# Refining a minibinder against a DUF3368 domain-containing protein

Target, a DUF3368 domain-containing protein from Cyanobacteriota: MTIVCNTSPISNLAVIGQLNLLHEVYGAIVIPYAVANEVAKISPSCSQAAMIPILPWIEIKEVKLRQTVDSLLQQQKVDLGEAEAIILAIQLNADLLIIDEQLGRSVAKQKGLKITGLLGALLEAKSKGVILQVKPIIDDLIAQARFRVSADLYSKVLSLADESSIDQ

Starting minibinder, 73 residues: MSQLAKVDNNGKLYVLKNGKYEEPFDIISAERIGEDDDSTIYEVRAKRDGKLYVLTLKKSKGKSRIVEVIPEQ

The site centred on a hydrophobic stretch of the target, with A50, M51, P53 and I54 in helical structure and L55, P56 and W57 in the following loop. Polar target residues, including N20, Y33, S47 and Q48, lay around it.

The starting binder gathered V7, I27, A30, Y42, V44 and L57 from its strands around target I54. Binder Y42 and K59 hydrogen-bonded to the target backbone, while binder N9 reached target N20 and Q48, and binder R32 met target Y33. All structures here were modelled, and every effect on binding is a prediction rather than a measurement.

## The sixth strand

The first mutant carried S64->F and was predicted to bind about as tightly as the starting design. The serine had only grazed target I54, whereas the phenylalanine packed against it. Elsewhere, binder N9 gained a hydrogen bond to target H23 but stopped packing against N20, and binder V7 lost target M51 and L55. Gains and losses may have cancelled, and serine stayed.

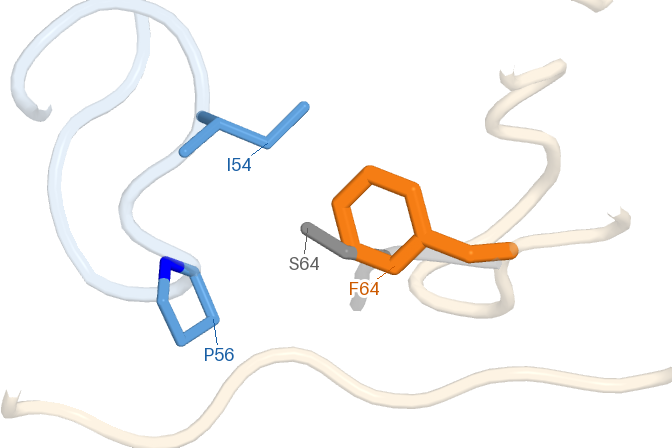
S64->F beside target I54 and P56, with the old side chain in gray, the new one in orange and target residues in blue. In every panel, a dashed line is a polar contact in that particular model; the text follows the consensus of the predictions, so the two can differ.

With K63->R, predicted binding stayed about where it was. The lysine had brushed target P56, and the arginine made no lasting contact, so this exchange of positive side chains probably had little to act on. It was not kept.

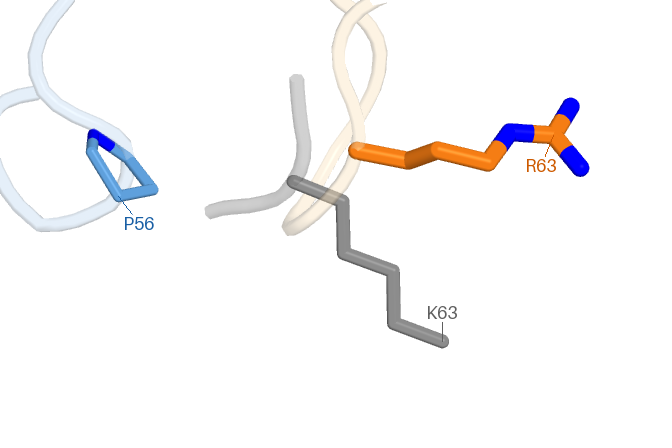
K63->R near target P56.

## The central strands and flanking loops

When D8->F and A30->Y were introduced together, predicted binding declined. D8, on the first strand, had lightly touched target M51 and L55, and A30, on the third, had packed against target I54. The mutant could not be placed reliably on the target. A tyrosine may have been too large for the alanine's space, but neither substitution was tested alone, and both were dropped.

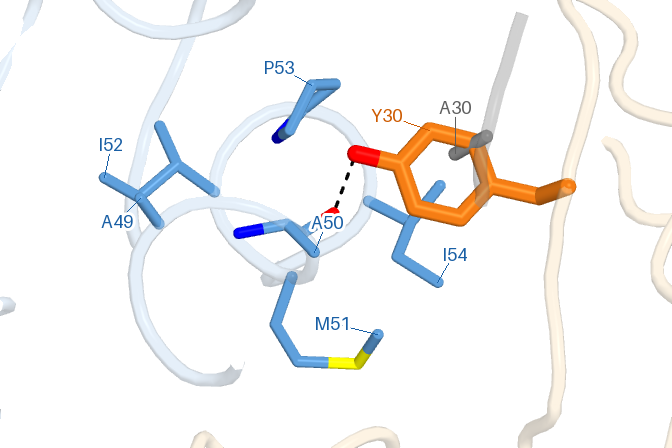
A30->Y against the target stretch from A49 to I54.

V7->S rendered the binder weaker in the prediction. This first-strand valine had bridged target M51, I54 and L55, and with serine no dependable binding arrangement emerged. A small polar side chain was presumably a poor partner for that greasy surface, and valine was retained.

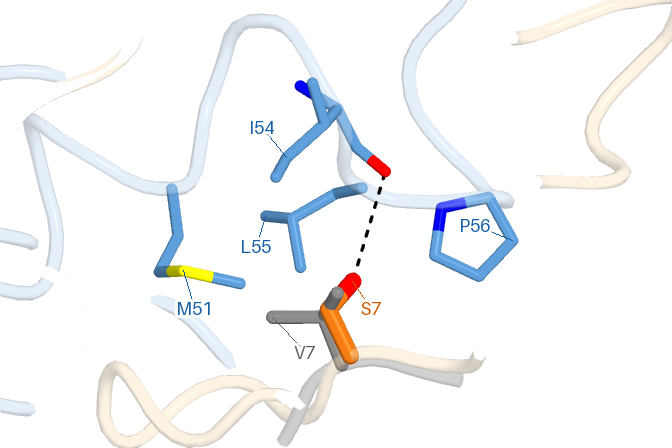
V7->S with target M51, I54, L55 and P56.

Carrying G62->R, the binder was essentially unchanged in predicted binding. The loop glycine had skimmed target P56 and E59. Arginine could in principle pair with that glutamate, but the mutant's placement was too uncertain to support the idea. The starting sequence remained the best design so far.

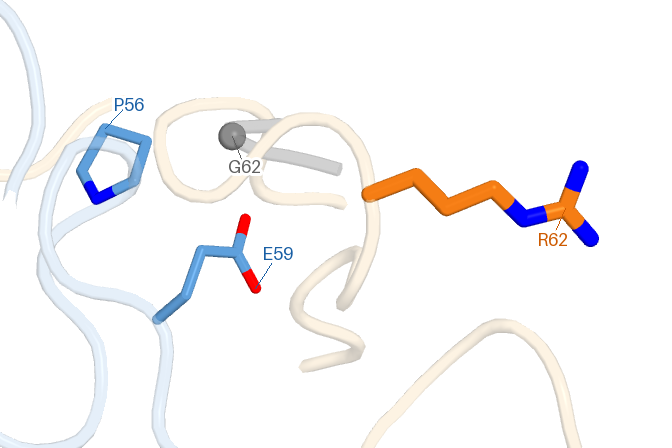
G62->R near target P56 and E59, with the mutant laid onto the earlier design's pose.

The next mutant combined N9->F with R32->M and was computed to be a looser binder. Loop residue N9 had hydrogen-bonded to target N20 and, through backbone, to Q48, while third-strand R32 had packed and hydrogen-bonded with target Y33. No trustworthy complex was obtained. Putting hydrophobic side chains in place of polar partners may have been the cost, though the blame could not be divided. Neither was kept.

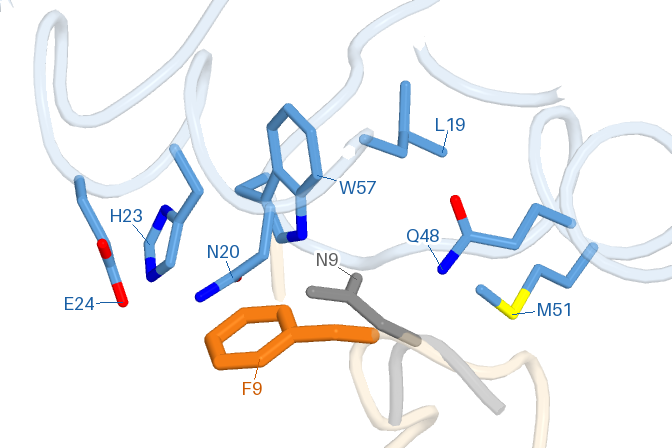
N9->F laid onto the earlier design's pose, among target residues including N20, H23, Q48 and W57.

With G62->K, predicted binding went up, and this mutant became the best design so far. The contacts did not explain why. The lysine found no steady partner in place of the glycine's glancing contacts, binder V7 stopped packing against target L55, and binder V44 eased away from target I54.

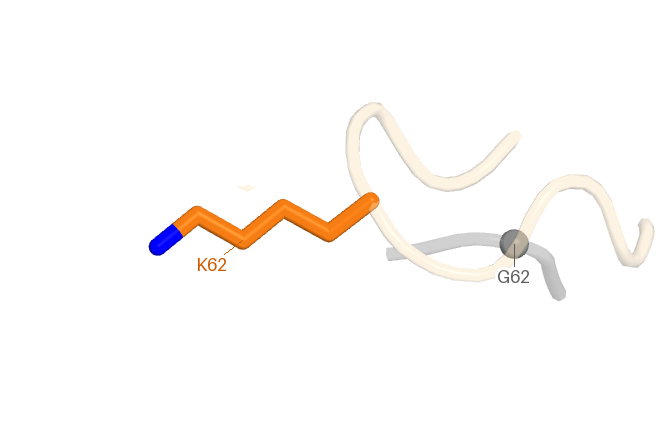
G62->K, with the old binder laid onto the new pose and no target residue close enough to be drawn.

When I27->M was introduced into that design, modelled binding weakened. The third-strand isoleucine had rested on target I54, and the methionine mutant had no well-defined position on the target. A flexible, unbranched chain may have suited this strand less well than a beta-branched one. The substitution was discarded.

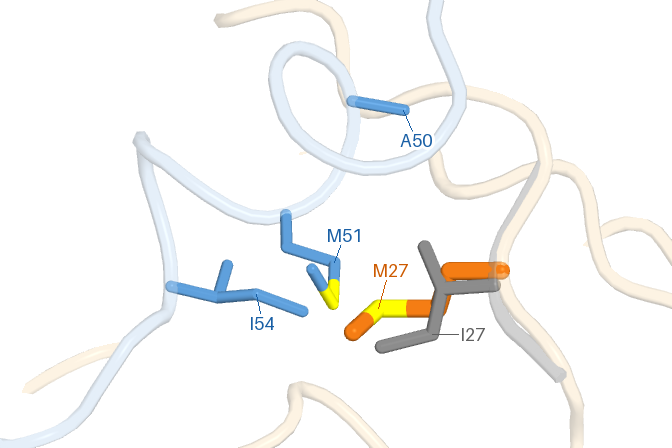
I27->M facing target A50, M51 and I54.

## The first hairpin and neighbouring strands

N10->D together with A30->E made the predicted binding far weaker. N10, in the loop joining the first two strands, had grazed target M51 and L55, and A30 by then packed against target P53. The mutant could not be modelled in place with confidence. Both substitutions put negative charge near nonpolar surface, where shedding water is costly, so either could have been responsible. Both were left behind.

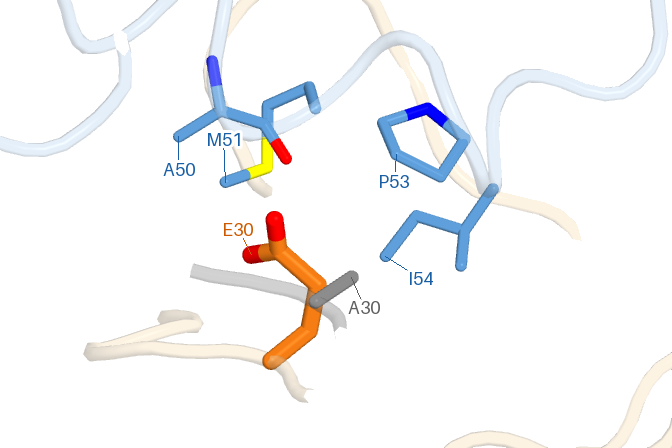
A30->E with target A50, M51, P53 and I54.

Carrying G11->E and I28->L, the binder improved in predicted binding, and both substitutions went forward. On the second strand, G11 had made only faint contact with target M51 and L55, whereas the glutamate packed against target Q48. Third-strand position 28 merely brushed target S43 and A50 with either side chain. Binder V7 also regained target L55, and binder N10 now packed against L55 and hydrogen-bonded to target W57. That suggested a better-seated hairpin, although the two substitutions were never separated.

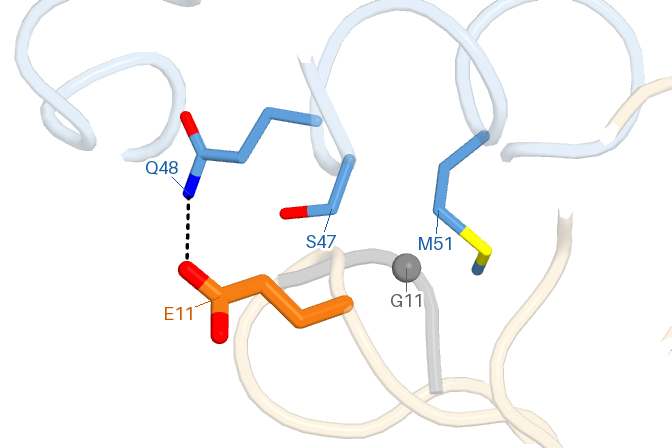
G11->E beside target S47, Q48 and M51, with the old binder laid onto the new pose.

V44->I came next, and the result was predicted to bind far more loosely than the best design so far. The fourth-strand valine had been only just in reach of target I54, and the isoleucine mutant gave no reliable complex. So faint a contact did not account for so large a loss, though there may have been no room for an extra methyl group. Valine stayed.

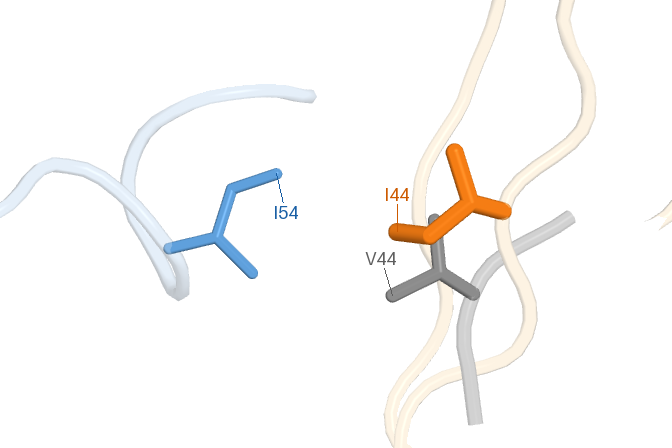
V44->I near target I54.

With N10->V, computed binding fell sharply. The asparagine had been packing against target Q48, L55 and W57 and hydrogen-bonding to the tryptophan, while the mutant's placement was uncertain. A valine side chain cannot form that bond and often fits tight turns poorly, either of which could explain the loss. Asparagine was retained.

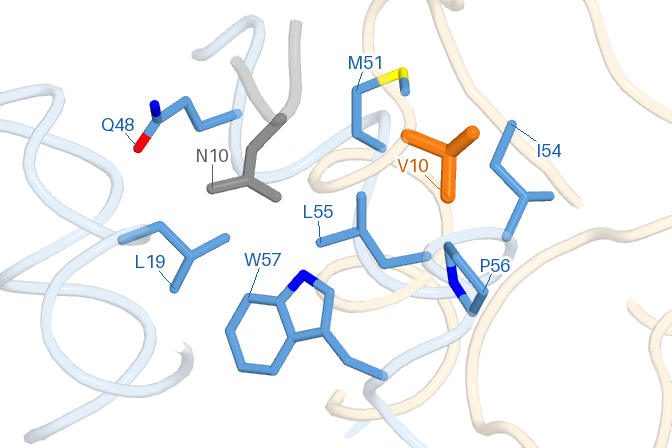
N10->V laid onto the earlier design's pose, with target residues including L19, Q48, L55 and W57.

When I27->V was introduced, predicted binding improved, and the valine was carried forward. The isoleucine had by then been packing against target A50, M51 and I54, and the valine kept A50 and M51 while giving up I54. Taken with the methionine result, this suggested that a compact, beta-branched side chain let the strand sit more comfortably against the target helix.

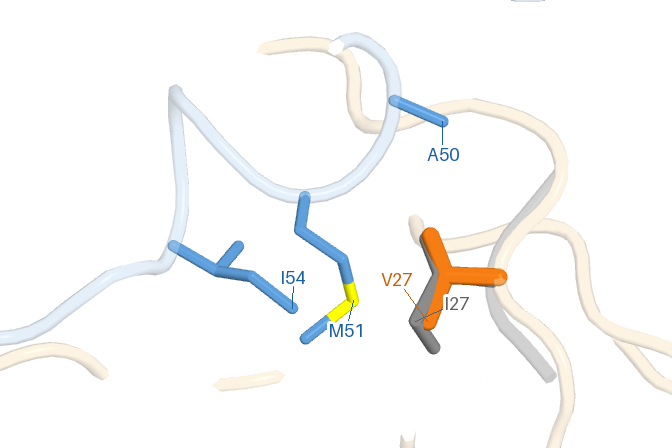
I27->V facing target A50, M51 and I54.

E11->S with L57->F rendered the binder much weaker in the prediction, and neither was kept. Where E11 had packed against target Q48, the serine hydrogen-bonded to target S47 and the backbone of S47 and Q48, and packed against S47 and M51. On the binder's fifth strand, F57 lay against target I54 as the leucine had.

Binder V7 gained target I54, and binder N9 gained packing against target N20 and a hydrogen bond to W57. Binder N10, however, lost its hold on target L55 and W57. That loss, or the bulk of the phenylalanine, may have outweighed the new contacts.

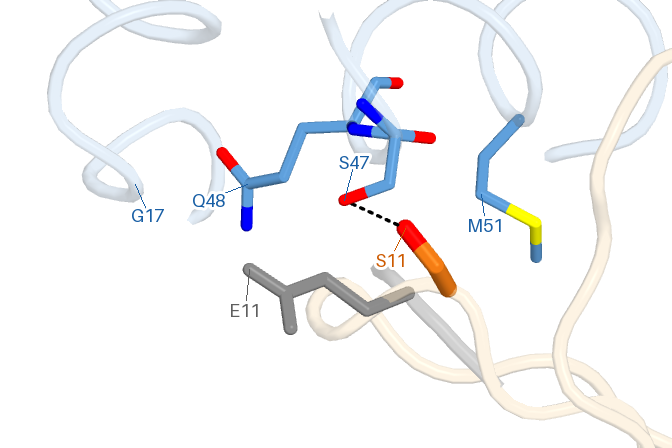
E11->S with target G17, S47, Q48 and M51.

## Across the sheet and its rim

Carrying Q3->Y, K62->G, S64->V and P71->E, the binder was predicted to bind better, and all four substitutions were adopted. Positions 3 and 71, near the chain ends, had no stable target contact before or after. Neither K62 nor S64 had held one, but the restored glycine brushed target P56 and V64 grazed target I54. Binder N10 added packing against target L19. Valine's preference for strands may have helped, but no single substitution could be credited. Lysine at 62 was evidently dispensable in this combination.

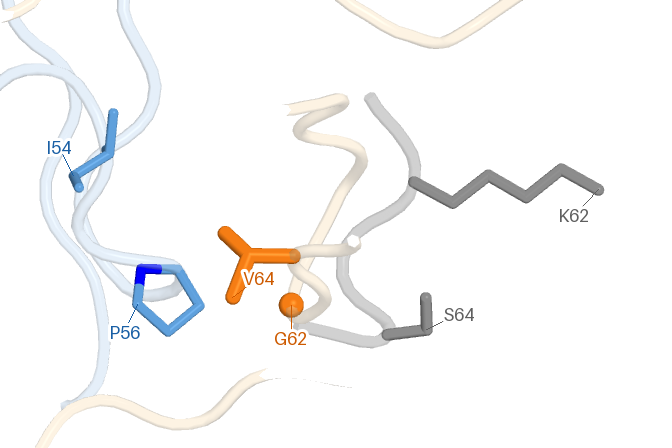
S64->V and K62->G near target I54 and P56, with the old binder laid onto the new pose.

The mutant with N9->R and N10->M was modelled as a far looser binder than the best design so far. R9 preserved the backbone hydrogen bond to target Q48. M10 only skimmed Q48, whereas N10 had nestled among target L19, Q48, L55 and W57 and bonded to the tryptophan. This fitted the earlier evidence for asparagine at 10, although the arginine could also have contributed. Both asparagines stayed.

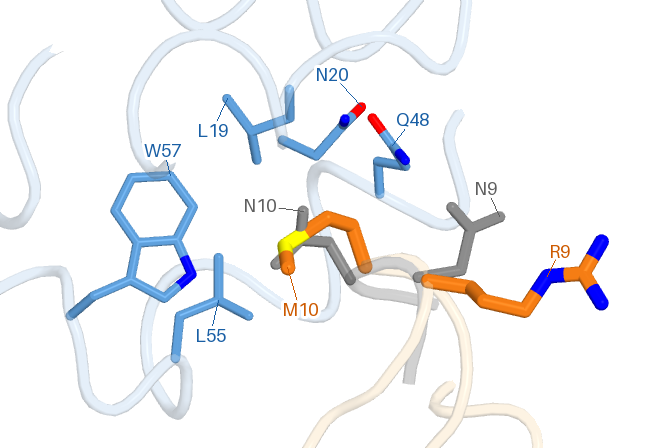
N10->M and N9->R with target L19, N20, Q48, L55 and W57.

With E11->T, L13->T, Y42->L and K59->L together, predicted binding dropped steeply. On the second strand, E11 had packed against target Q48 and L13 had lightly touched target I54. Y42 and K59, on the fourth and fifth strands, had both packed against I54 and hydrogen-bonded to the backbone of target P53, with the lysine also bonding to that of target L55 and I58. No convincing complex remained. Leucine side chains cannot make those bonds, a plausible cause that the combined mutant could not isolate. None of the four was kept.

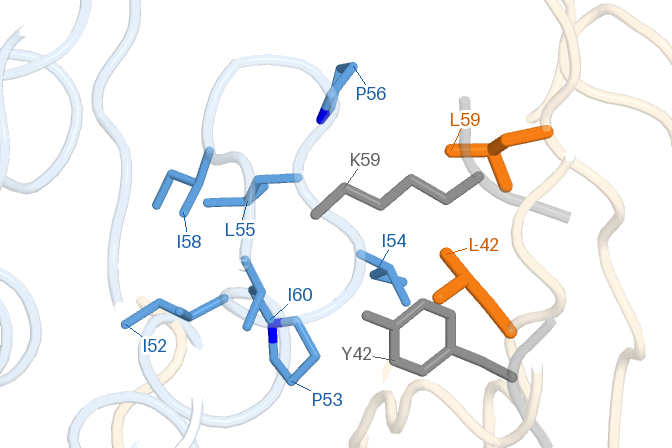
K59->L and Y42->L laid onto the earlier design's pose, with target residues including P53, I54, L55 and I58.

When V7->I and R32->E were introduced, predicted binding improved, and both were kept. V7 had packed against target M51, L55 and P56, and the isoleucine retained M51 and L55. E32 packed and hydrogen-bonded with target Y33 as the arginine had, despite the reversed charge, since a tyrosine hydroxyl can both donate and accept. Better filling at 7 or a more favorable bond at 32 was possible, but the contacts did not settle it.

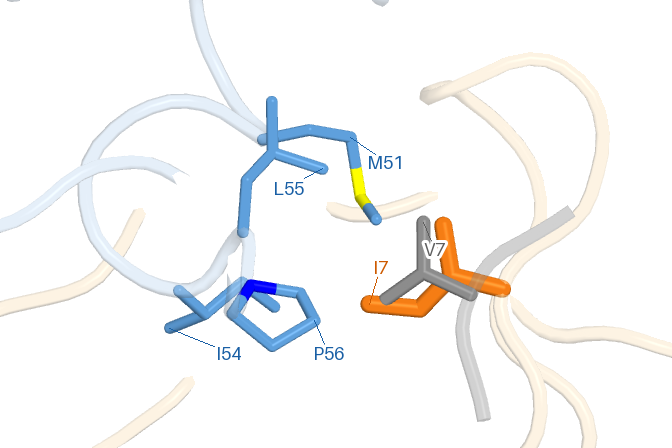
V7->I with target M51, I54, L55 and P56.

## The interface as a whole

That last mutant was the best design overall, with a confidently modelled interface and far better predicted binding than the start.

Final sequence: MSYLAKIDNNEKLYVLKNGKYEEPFDVLSAEEIGEDDDSTIYEVRAKRDGKLYVLTLKKSKGKVRIVEVIEEQ

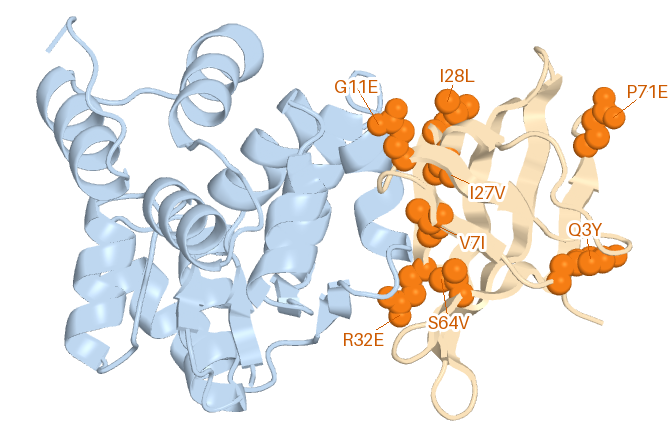
The whole final complex, with the target in pale blue, the binder in pale orange and side chains that differ from the start as orange spheres.

The predictions favored a binder sheet that met the target's hydrophobic stretch with modest aliphatic side chains. In the final model, binder I7 lay on target M51 and L55, V27 on A50 and M51, A30 on P53, L57 on I54, and V64 on P56.

Around that core they favored hydrogen-bonding side chains. Binder Y42 and K59 held the exposed target backbone, N10 bonded to target W57, and E32 bonded to target Y33. Binder N9 supplied a backbone bond to target Q48, and E11 packed along target S47 and Q48.

The single substitutions to avoid, by these predictions, were serine at binder position 7, methionine at 27 and especially valine at 10 and isoleucine at 44. Combined mutants argued, less directly, against bulk or charge at 30, an aromatic ring at 57, other replacements for N10, and removing the hydrogen-bond donors at 42 and 59. Added contacts did not reliably raise predicted binding, which appeared to depend more on a close hydrophobic fit with the polar anchors intact.